An antibody Fv against a DUF739 family protein

The antibody covers a surface of helices and loops on its target, a DUF739 family protein, where hydrophobic side chains lie among charged and polar groups. Every contact and outcome described here comes from computed structures, and nothing has been measured.

Target sequence: MAFNYSKLRGRIIEKYGSQTDFAKAFGCSDRTLSLKMTGKRPWKQIEILKAIKLLDLSEDDIQDYFFALEVQNI

Starting antibody: VH: EVQLVQSGAEVKKPGASVKVSCKASGYINLGLWIHWVRQAPGQGLEWIGGILPVRGETVYRRKFQGRVTMTADTSTSTVYMELSSLRSEDTAVYYCARVNIYGAFGVWGQGTLVTVSS VL: DVQVTQSPSSLSASVGDRVTITCRSSQSIYDEDEESYFSWYLHKPGKAPQLLIYEVSNRASGVPDRFSGSGSGTDFTLTISSLQPEDFATYYCMQMTEDLTTFGQGTKVEIK

Here is the predicted structure of the unmutated complex.
Amino acid sequence: MAFNYSKLRGRIIEKYGSQTDFAKAFGCSDRTLSLKMTGKRPWKQIEILKAIKLLDLSEDDIQDYFFALEVQNI
Amino acid sequence: EVQLVQSGAEVKKPGASVKVSCKASGYINLGLWIHWVRQAPGQGLEWIGGILPVRGETVYRRKFQGRVTMTADTSTSTVYMELSSLRSEDTAVYYCARVNIYGAFGVWGQGTLVTVSS
Amino acid sequence: DVQVTQSPSSLSASVGDRVTITCRSSQSIYDEDEESYFSWYLHKPGKAPQLLIYEVSNRASGVPDRFSGSGSGTDFTLTISSLQPEDFATYYCMQMTEDLTTFGQGTKVEIK
Repeated sequence: MAFNYSKLRGRIIEKYGSQTDFAKAFGCSDRTLSLKMTGKRPWKQIEILKAIKLLDLSEDDIQDYFFALEVQNI
Repeated sequence: EVQLVQSGAEVKKPGASVKVSCKASGYINLGLWIHWVRQAPGQGLEWIGGILPVRGETVYRRKFQGRVTMTADTSTSTVYMELSSLRSEDTAVYYCARVNIYGAFGVWGQGTLVTVSS
Repeated sequence: DVQVTQSPSSLSASVGDRVTITCRSSQSIYDEDEESYFSWYLHKPGKAPQLLIYEVSNRASGVPDRFSGSGSGTDFTLTISSLQPEDFATYYCMQMTEDLTTFGQGTKVEIK
């Protein structure tokens, strides 16, 4: 099951200006964040809660930001 | 506002299994974890484990590893906890609870009494 | 393994008393390698537990301002500034990490 992180990526840029700056605030390497954003490493429960807080998101945003299904490629 | 409604009380013999359900009424965020916590008579709250309904991902307390199985049916907004090889010390009230975005259990089920007796 | 030691295990108090309950954790909430969350609950027989305090010091919705939480690192305190009849219950602290959620042993607050 592949997830679409485009909303999450957009919010990261909006709030932090770059994935690198968000990774610093989140407490992971640029590589680790890149793996999460491309679906090669999962977002854990505690990590989602931390990201929600850092990005000033709400409970209602979780599904669209972390669990939106990838649109099938044609 | 979500409410968690659990299945009714169970009476089991040692060695049997029990499966308790926890159904969300109203909207439930399938991206937030549901945890199971129990309280045996005269004892404190004891965490059993949790499940992420959207992925079926589970974490279990080591004490219960191998005896507990948690599953989710997203189509009915219901999670299940099955505890096998029951012993008398498994007699307890079992609660489901949902994690909120502040890492706390903000919404709890009403509890399910499981009695294990010969 | 995270250990959470709660004290006292029980106490007797009168309406109007100030009550203080403490928890000490073996793992700091500021651990850079493992994030965690700390909260307090009230539990009465025959009822589900109720969230009182989240993220150390924030009152949950509907919780009276006589309840306050404080602490940092490994040491946490729940204070009831003026005990009311409905406050006689068992109180639990909890620390949640990714792989383990740990409750304190509980503090039973009884009427004197």

Numbering is sequential along each chain and follows no antibody scheme. Antibody residues are marked heavy or light, and all others belong to the target. Each variant is made from, and compared with, the best design so far, called the template.

Variant 1 changes heavy Leu52 to Ile and light Tyr37 to Phe. The leucine, in CDR-H2, rests on target Phe67, and the tyrosine, in CDR-L1, covers Ile46 and Leu49. Predicted binding is about the same, and the template stays. The new isoleucine lies against Gln45 instead, while the phenylalanine keeps the tyrosine's contacts, which suggests that the hydroxyl adds little.

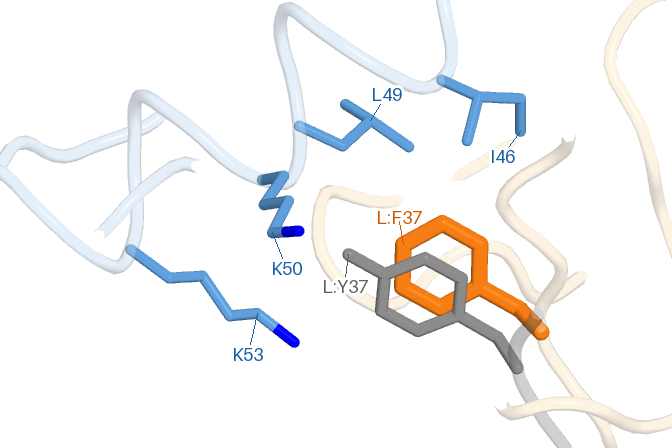
Light Tyr37 to Phe beside target Ile46 and Leu49, with the old side chain gray, the new one orange and the target's residues blue. The close-ups each come from a single predicted structure, whose polar contacts are dashed; only those that persist from model to model count as bonds in the text.

Variant 2 changes heavy Tyr27 to Lys in CDR-H1, where the tyrosine only grazes target Gln63. It performs on a par with the template in silico and is set aside. The lysine forms a salt bridge with Asp60, but the attraction may do little more than repay the cost of drawing charged groups out of water.

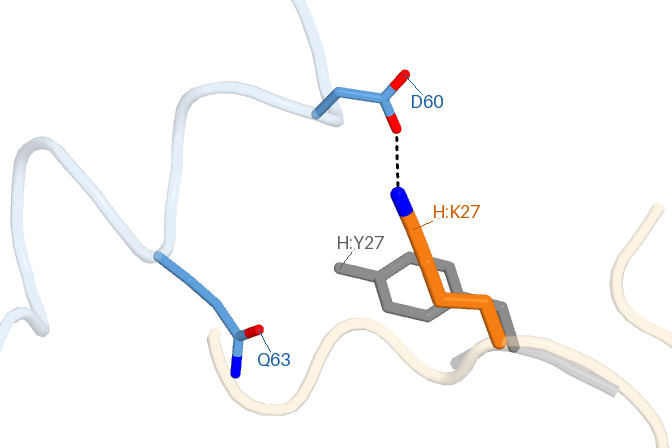
Heavy Tyr27 to Lys, with target Asp60 and Gln63.

Variant 3 combines heavy Tyr27 to Lys with heavy Ile28 to Thr, replacing neighbours that each brush target Gln63. It is predicted to bind more tightly and becomes the template. The lysine again pairs with Asp60, and the threonine makes no lasting contact. Since the lysine alone makes no difference, the gain appears to need the threonine, by itself or in combination, although the contacts do not show why.

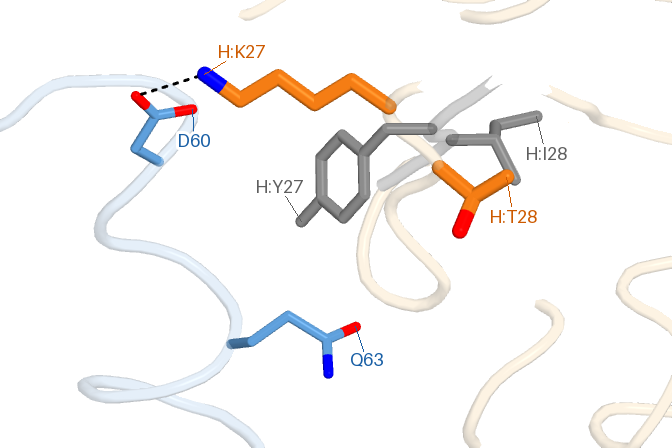
Heavy Tyr27 to Lys and heavy Ile28 to Thr, with target Asp60 and Gln63.

Variant 4 changes heavy Trp33 to Asn in CDR-H1 and light Met96 to Leu in CDR-L3. The tryptophan lies against target Gln45, and the methionine lightly touches Gln45 and Ile46. The variant outperforms the template in silico, and both mutations are kept. The asparagine stays against Gln45 and adds a backbone hydrogen bond to it. The leucine only skims Ile46, and light Glu98 loses its packing against Gln45. A smaller residue may let CDR-H1 settle closer, but this variant cannot divide the credit between its mutations.

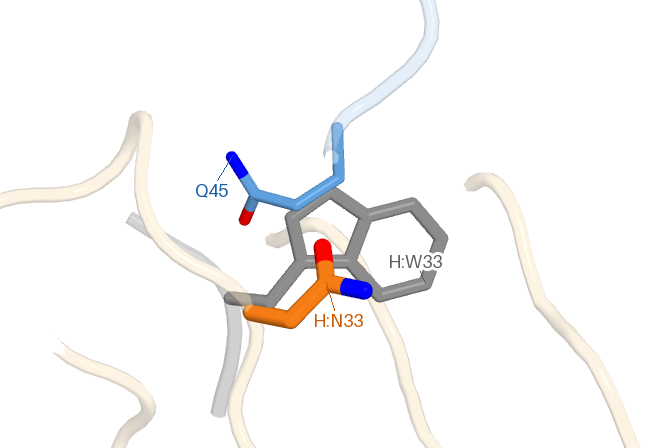
Heavy Trp33 to Asn, with target Gln45.

Variant 5 changes light Glu35 to Asp in CDR-L1. The glutamate lies along target Ile46 and Lys50 and forms a salt bridge with the latter. By the model, the variant is far less likely to bind, and it is dropped. The aspartate keeps both the packing and the salt bridge with Lys50 but, being one methylene shorter, misses Ile46. Charge alone does not seem to be enough here.

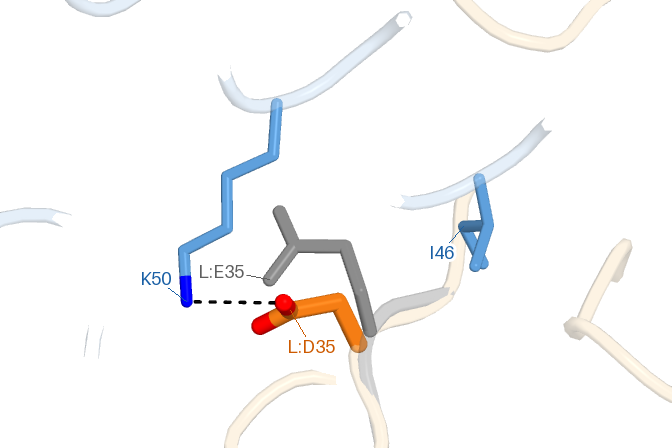
Light Glu35 to Asp, with target Ile46 and Lys50.

Variant 6 changes heavy Leu32 to Gln in CDR-H1, where the leucine nestles against target Glu59 and Ile62. It is predicted to bind much more weakly and is not kept. The glutamine retains those contacts and hydrogen-bonds to Glu59. Heavy Leu30 gains a backbone hydrogen bond to Gln63, while heavy Asn33 loses its own to Gln45. A polar amide is probably costly to bury beside Ile62, and it may also shift the loop.

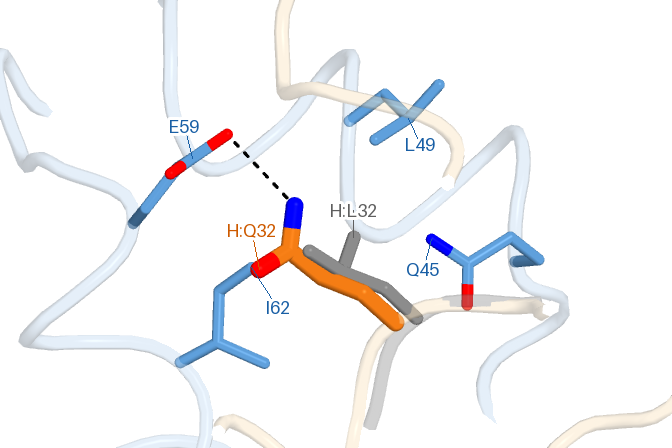
Heavy Leu32 to Gln, with target Gln45, Leu49, Glu59 and Ile62.

Variant 7 changes heavy Glu57 to Asp, at a CDR-H2 position with no persistent hold on the target. The model rates it more likely to bind, and it becomes the template. The aspartate has no regular partner on the target either, so the contacts leave this gain unexplained.

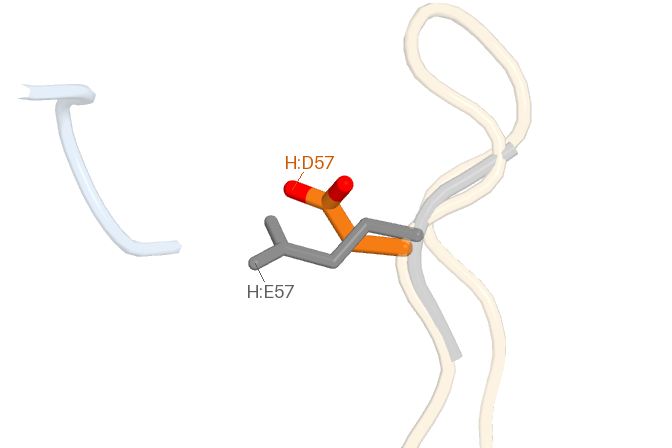
Heavy Glu57 to Asp, with no target residue near enough to draw.

Variant 8 changes light Tyr37 to Leu, removing the ring that covers target Ile46 and Leu49. Predicted binding is essentially unchanged, and the template stands. The leucine makes only a glancing contact with Leu49, so close aromatic packing seems dispensable at this position.

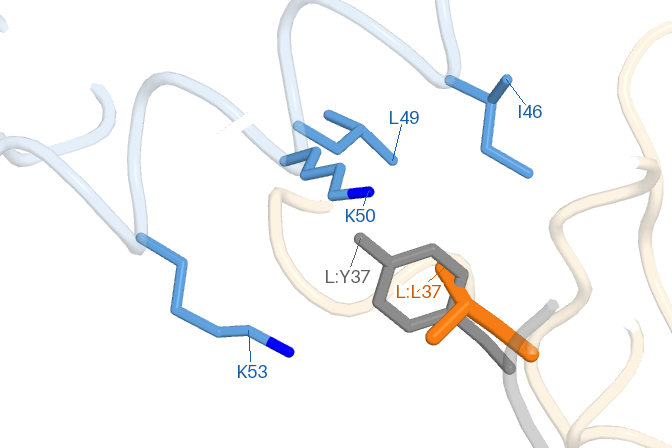
Light Tyr37 to Leu, with target Ile46, Leu49, Lys50 and Lys53.

Variant 9 changes heavy Gly31 to Gln and heavy Arg55 to Trp. The glycine, in CDR-H1, makes a backbone hydrogen bond to target Gln45. The arginine, in CDR-H2, lies against Phe3 and Phe67 and hydrogen-bonds to the backbone of Trp43. The variant greatly underperforms in silico and is discarded. The model cannot place it reliably on the target. Crowding where the glycine stood or loss of the arginine's hydrogen bond could be responsible.

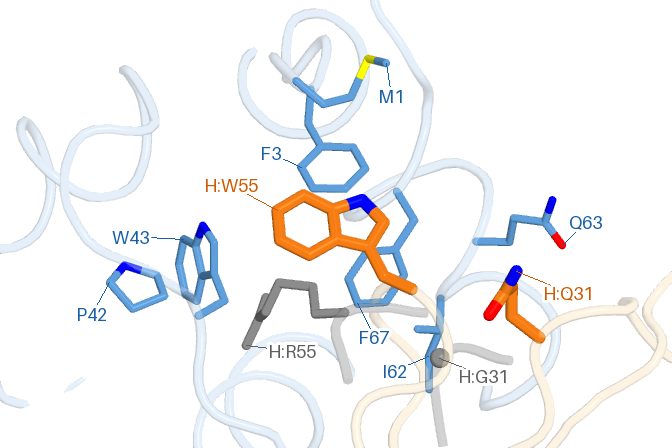
Heavy Gly31 to Gln and heavy Arg55 to Trp, with target residues including Phe3, Trp43, Ile62 and Phe67.

Variant 10 changes only heavy Arg55 to Asn, shortening the side chain that reaches target Phe3, Phe67 and Trp43. Binding is predicted to be far weaker, and the arginine stays. The asparagine finds no stable contact. Meanwhile light Glu98 trades its hydrogen bonds to the backbone of Gln45 and Ile46 for a salt bridge with Lys44. Arginine probably suits this site because its long chain ends in a flat, positive group that can both lie against aromatic rings and donate hydrogen bonds.

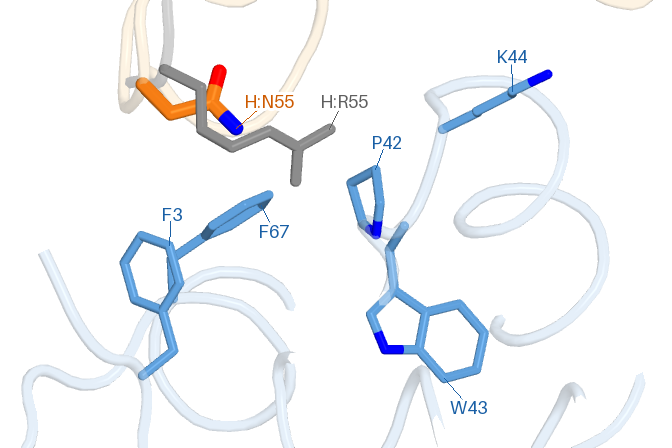
Heavy Arg55 to Asn, with target Phe3, Trp43, Lys44 and Phe67.

Variant 11 changes heavy Leu32 to His and heavy Val54 to Ile. The leucine touches target Glu59 and Ile62, and the valine, in CDR-H2, touches Phe67. This pair is much less likely to bind, by the model, and is rejected. Both new residues keep that packing, and the histidine hydrogen-bonds to Glu59. Heavy Asn33 finds a different hydrogen bond to Gln45, but the backbone-mediated bonds of heavy Asn29, Gly31 and Asn33 are lost. As with glutamine, a polar replacement for the leucine may unsettle CDR-H1, though the isoleucine could share the blame.

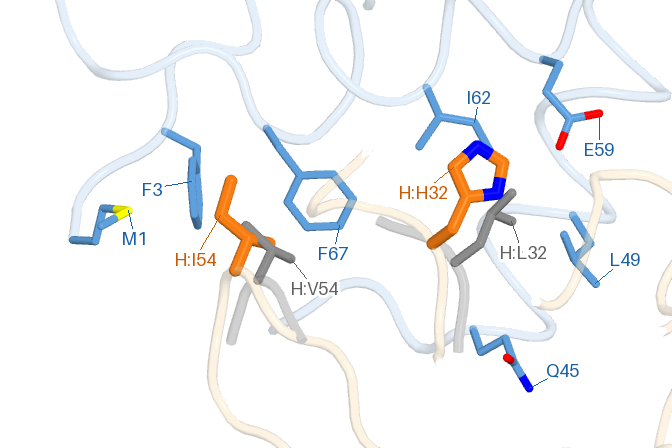
Heavy Leu32 to His and heavy Val54 to Ile, with target residues including Gln45, Glu59, Ile62 and Phe67.

Variant 12 changes heavy Arg98 to Ser and light Glu98 to Asp. The arginine, in CDR-H3, forms a salt bridge with target Glu59. The glutamate, in CDR-L3, rests on Lys44 and Ile46 and hydrogen-bonds to the backbone of Gln45 and Ile46. The variant underperforms by a wide margin in silico and is dropped. No dependable binding geometry emerges. Serine cannot make the salt bridge, and aspartate may fall short of the backbone, but the two effects cannot be separated.

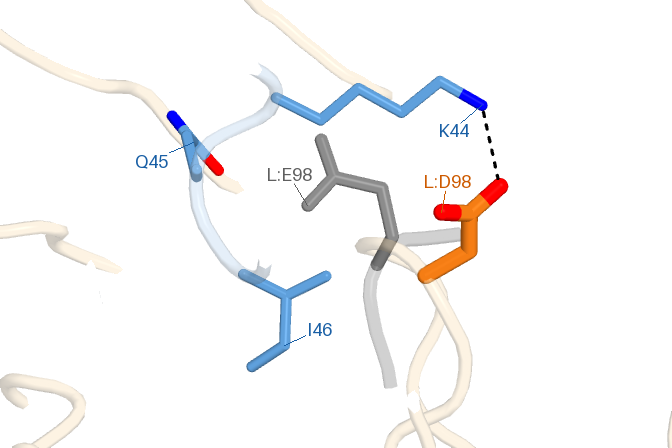
Light Glu98 to Asp, with target Lys44, Gln45 and Ile46.

Variant 13 changes heavy Asn33 to Tyr and light Glu35 to Ala. The asparagine holds target Gln45 by packing and a backbone hydrogen bond, while the glutamate touches Ile46 and pairs with Lys50. The variant is predicted to bind more weakly, and neither mutation is kept. The tyrosine still lies against Gln45, which gains a hydrogen bond from heavy His35 but loses those with heavy Gly31, heavy position 33 and light Glu98. The alanine merely brushes Lys53. Added bulk beside Gln45 and lost reach toward Ile46 may both contribute.

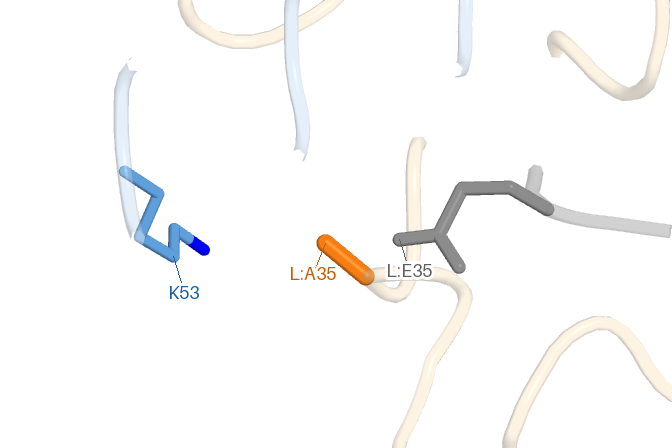
Light Glu35 to Ala, with target Lys53 and the old binder superimposed on the new pose.

Variant 14 changes light Glu35 to Trp, again replacing the partner of target Ile46 and Lys50. By the model, it is about as likely to bind as the template, which stays. The tryptophan has no salt bridge but spreads over both residues. Taken with the aspartate and alanine variants, this suggests that reaching Ile46 matters more than carrying a negative charge.

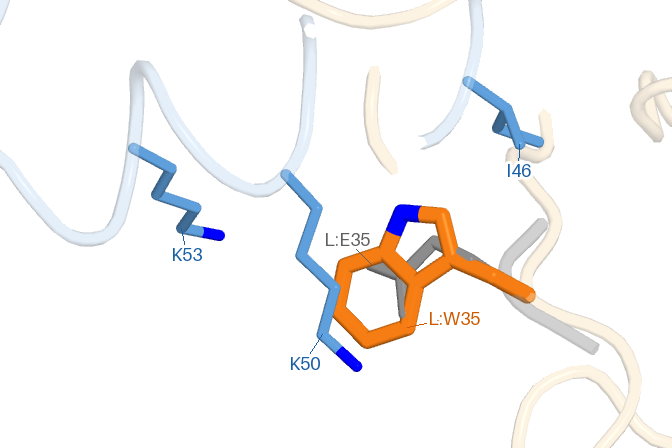
Light Glu35 to Trp, with target Ile46, Lys50 and Lys53.

Variant 15 changes heavy Gly103 to Arg in CDR-H3, where the glycine just reaches target Leu49. Much weaker binding is predicted, and the glycine is retained. The modelled complex is too uncertain for contacts to be read. A long, charged side chain may be hard to accommodate beside this hydrophobic patch.

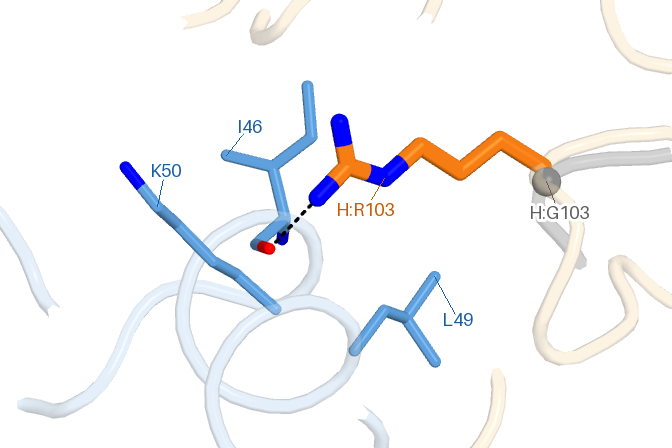
Heavy Gly103 to Arg, with target Ile46, Leu49 and Lys50.

Variant 16 changes heavy Val99 to Ile and heavy Gly103 to Glu, at CDR-H3 positions in faint contact with target Gln45 and Leu49 respectively. It underperforms severely in silico and is set aside. Yet the isoleucine presses on Gln45, the glutamate lies on Ile46 and Leu49, and heavy Ile101 gains backbone hydrogen bonds to Lys53 and Glu59, while light Tyr37 loses its packing on Leu49. Placing a charge on hydrophobic surface may outweigh the added contacts, which would fit the arginine result, although neither mutation is tested alone.

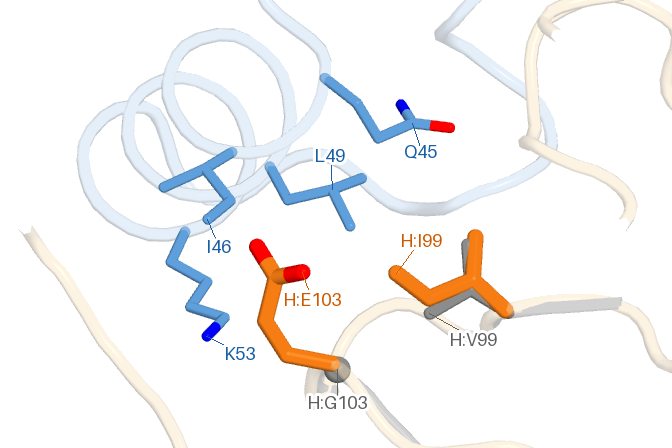
Heavy Val99 to Ile and heavy Gly103 to Glu, with target Gln45, Ile46, Leu49 and Lys53.

Variant 17 changes heavy Asn33 to Trp, restoring the starting residue where the asparagine touches target Gln45 and makes a backbone hydrogen bond to it. It is less likely to bind, by the model, and the asparagine stays. The tryptophan rests on Gln45, but the backbone hydrogen bonds from this position and from heavy Gly31 disappear. This single mutation supports a role for the asparagine in variant 4 and suggests, as tyrosine does, that a large ring holds the loop away from Gln45.

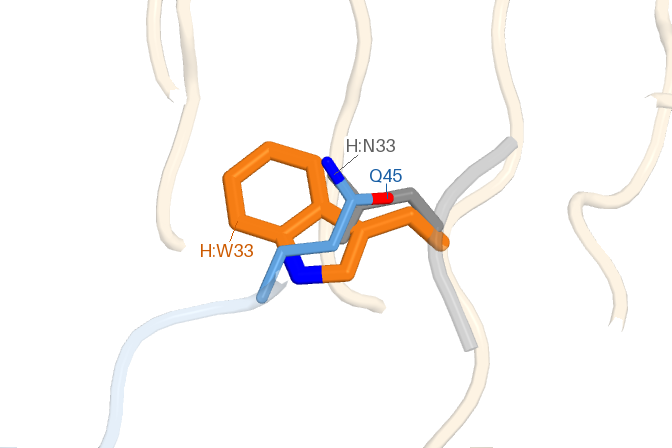
Heavy Asn33 to Trp, with target Gln45.

The best design overall is variant 7, which is predicted to bind far more tightly than the starting antibody. It carries heavy Tyr27 to Lys, heavy Ile28 to Thr, heavy Trp33 to Asn, heavy Glu57 to Asp and light Met96 to Leu, and its interface is modelled with confidence.

Final antibody: VH: EVQLVQSGAEVKKPGASVKVSCKASGKTNLGLNIHWVRQAPGQGLEWIGGILPVRGDTVYRRKFQGRVTMTADTSTSTVYMELSSLRSEDTAVYYCARVNIYGAFGVWGQGTLVTVSS VL: DVQVTQSPSSLSASVGDRVTITCRSSQSIYDEDEESYFSWYLHKPGKAPQLLIYEVSNRASGVPDRFSGSGSGTDFTLTISSLQPEDFATYYCMQLTEDLTTFGQGTKVEIK

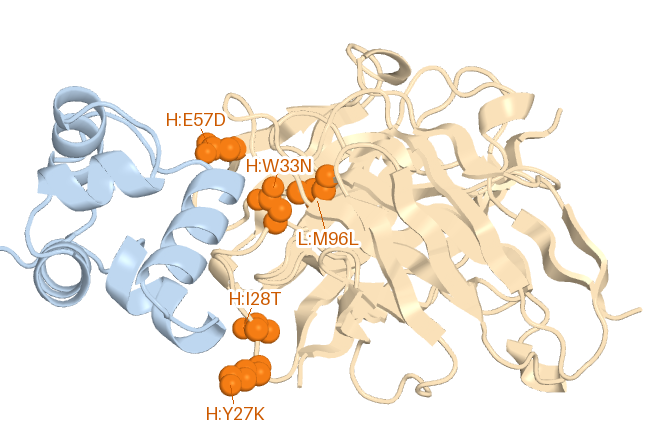
The whole final complex, with the target pale blue, the antibody pale orange and the side chains that differ from the start as orange spheres.

Against this target, the predictions favor a CDR-H1 whose backbone can reach Gln45, with a compact asparagine at heavy 33 and a nonpolar leucine at heavy 32 against Glu59 and Ile62. They favor arginine at heavy 55 for Phe3, Phe67 and the Trp43 backbone, and glycine at heavy 103 beside Leu49. Light 35 does best with a side chain that reaches Ile46, whether glutamate or tryptophan, while light 37 accepts tyrosine, phenylalanine or leucine.

Heavy Gly31, heavy Arg98 and light Glu98 also seem worth preserving for their hydrogen bonds or charge pairing, though each is changed only alongside another mutation. Heavy Asn29, heavy Ile101 and light Glu55 contact the target but remain untested. Heavy Asp57 is favored, as is heavy Thr28 alongside heavy Lys27, for reasons the contacts do not reveal.

The predictions argue against polar residues at heavy 32, large rings at heavy 33, charged side chains at heavy 103, and shorter ones at heavy 55 or light 35. On this surface, an added salt bridge or hydrogen bond does not by itself bring tighter predicted binding, and fit to the surrounding shape appears to count for more.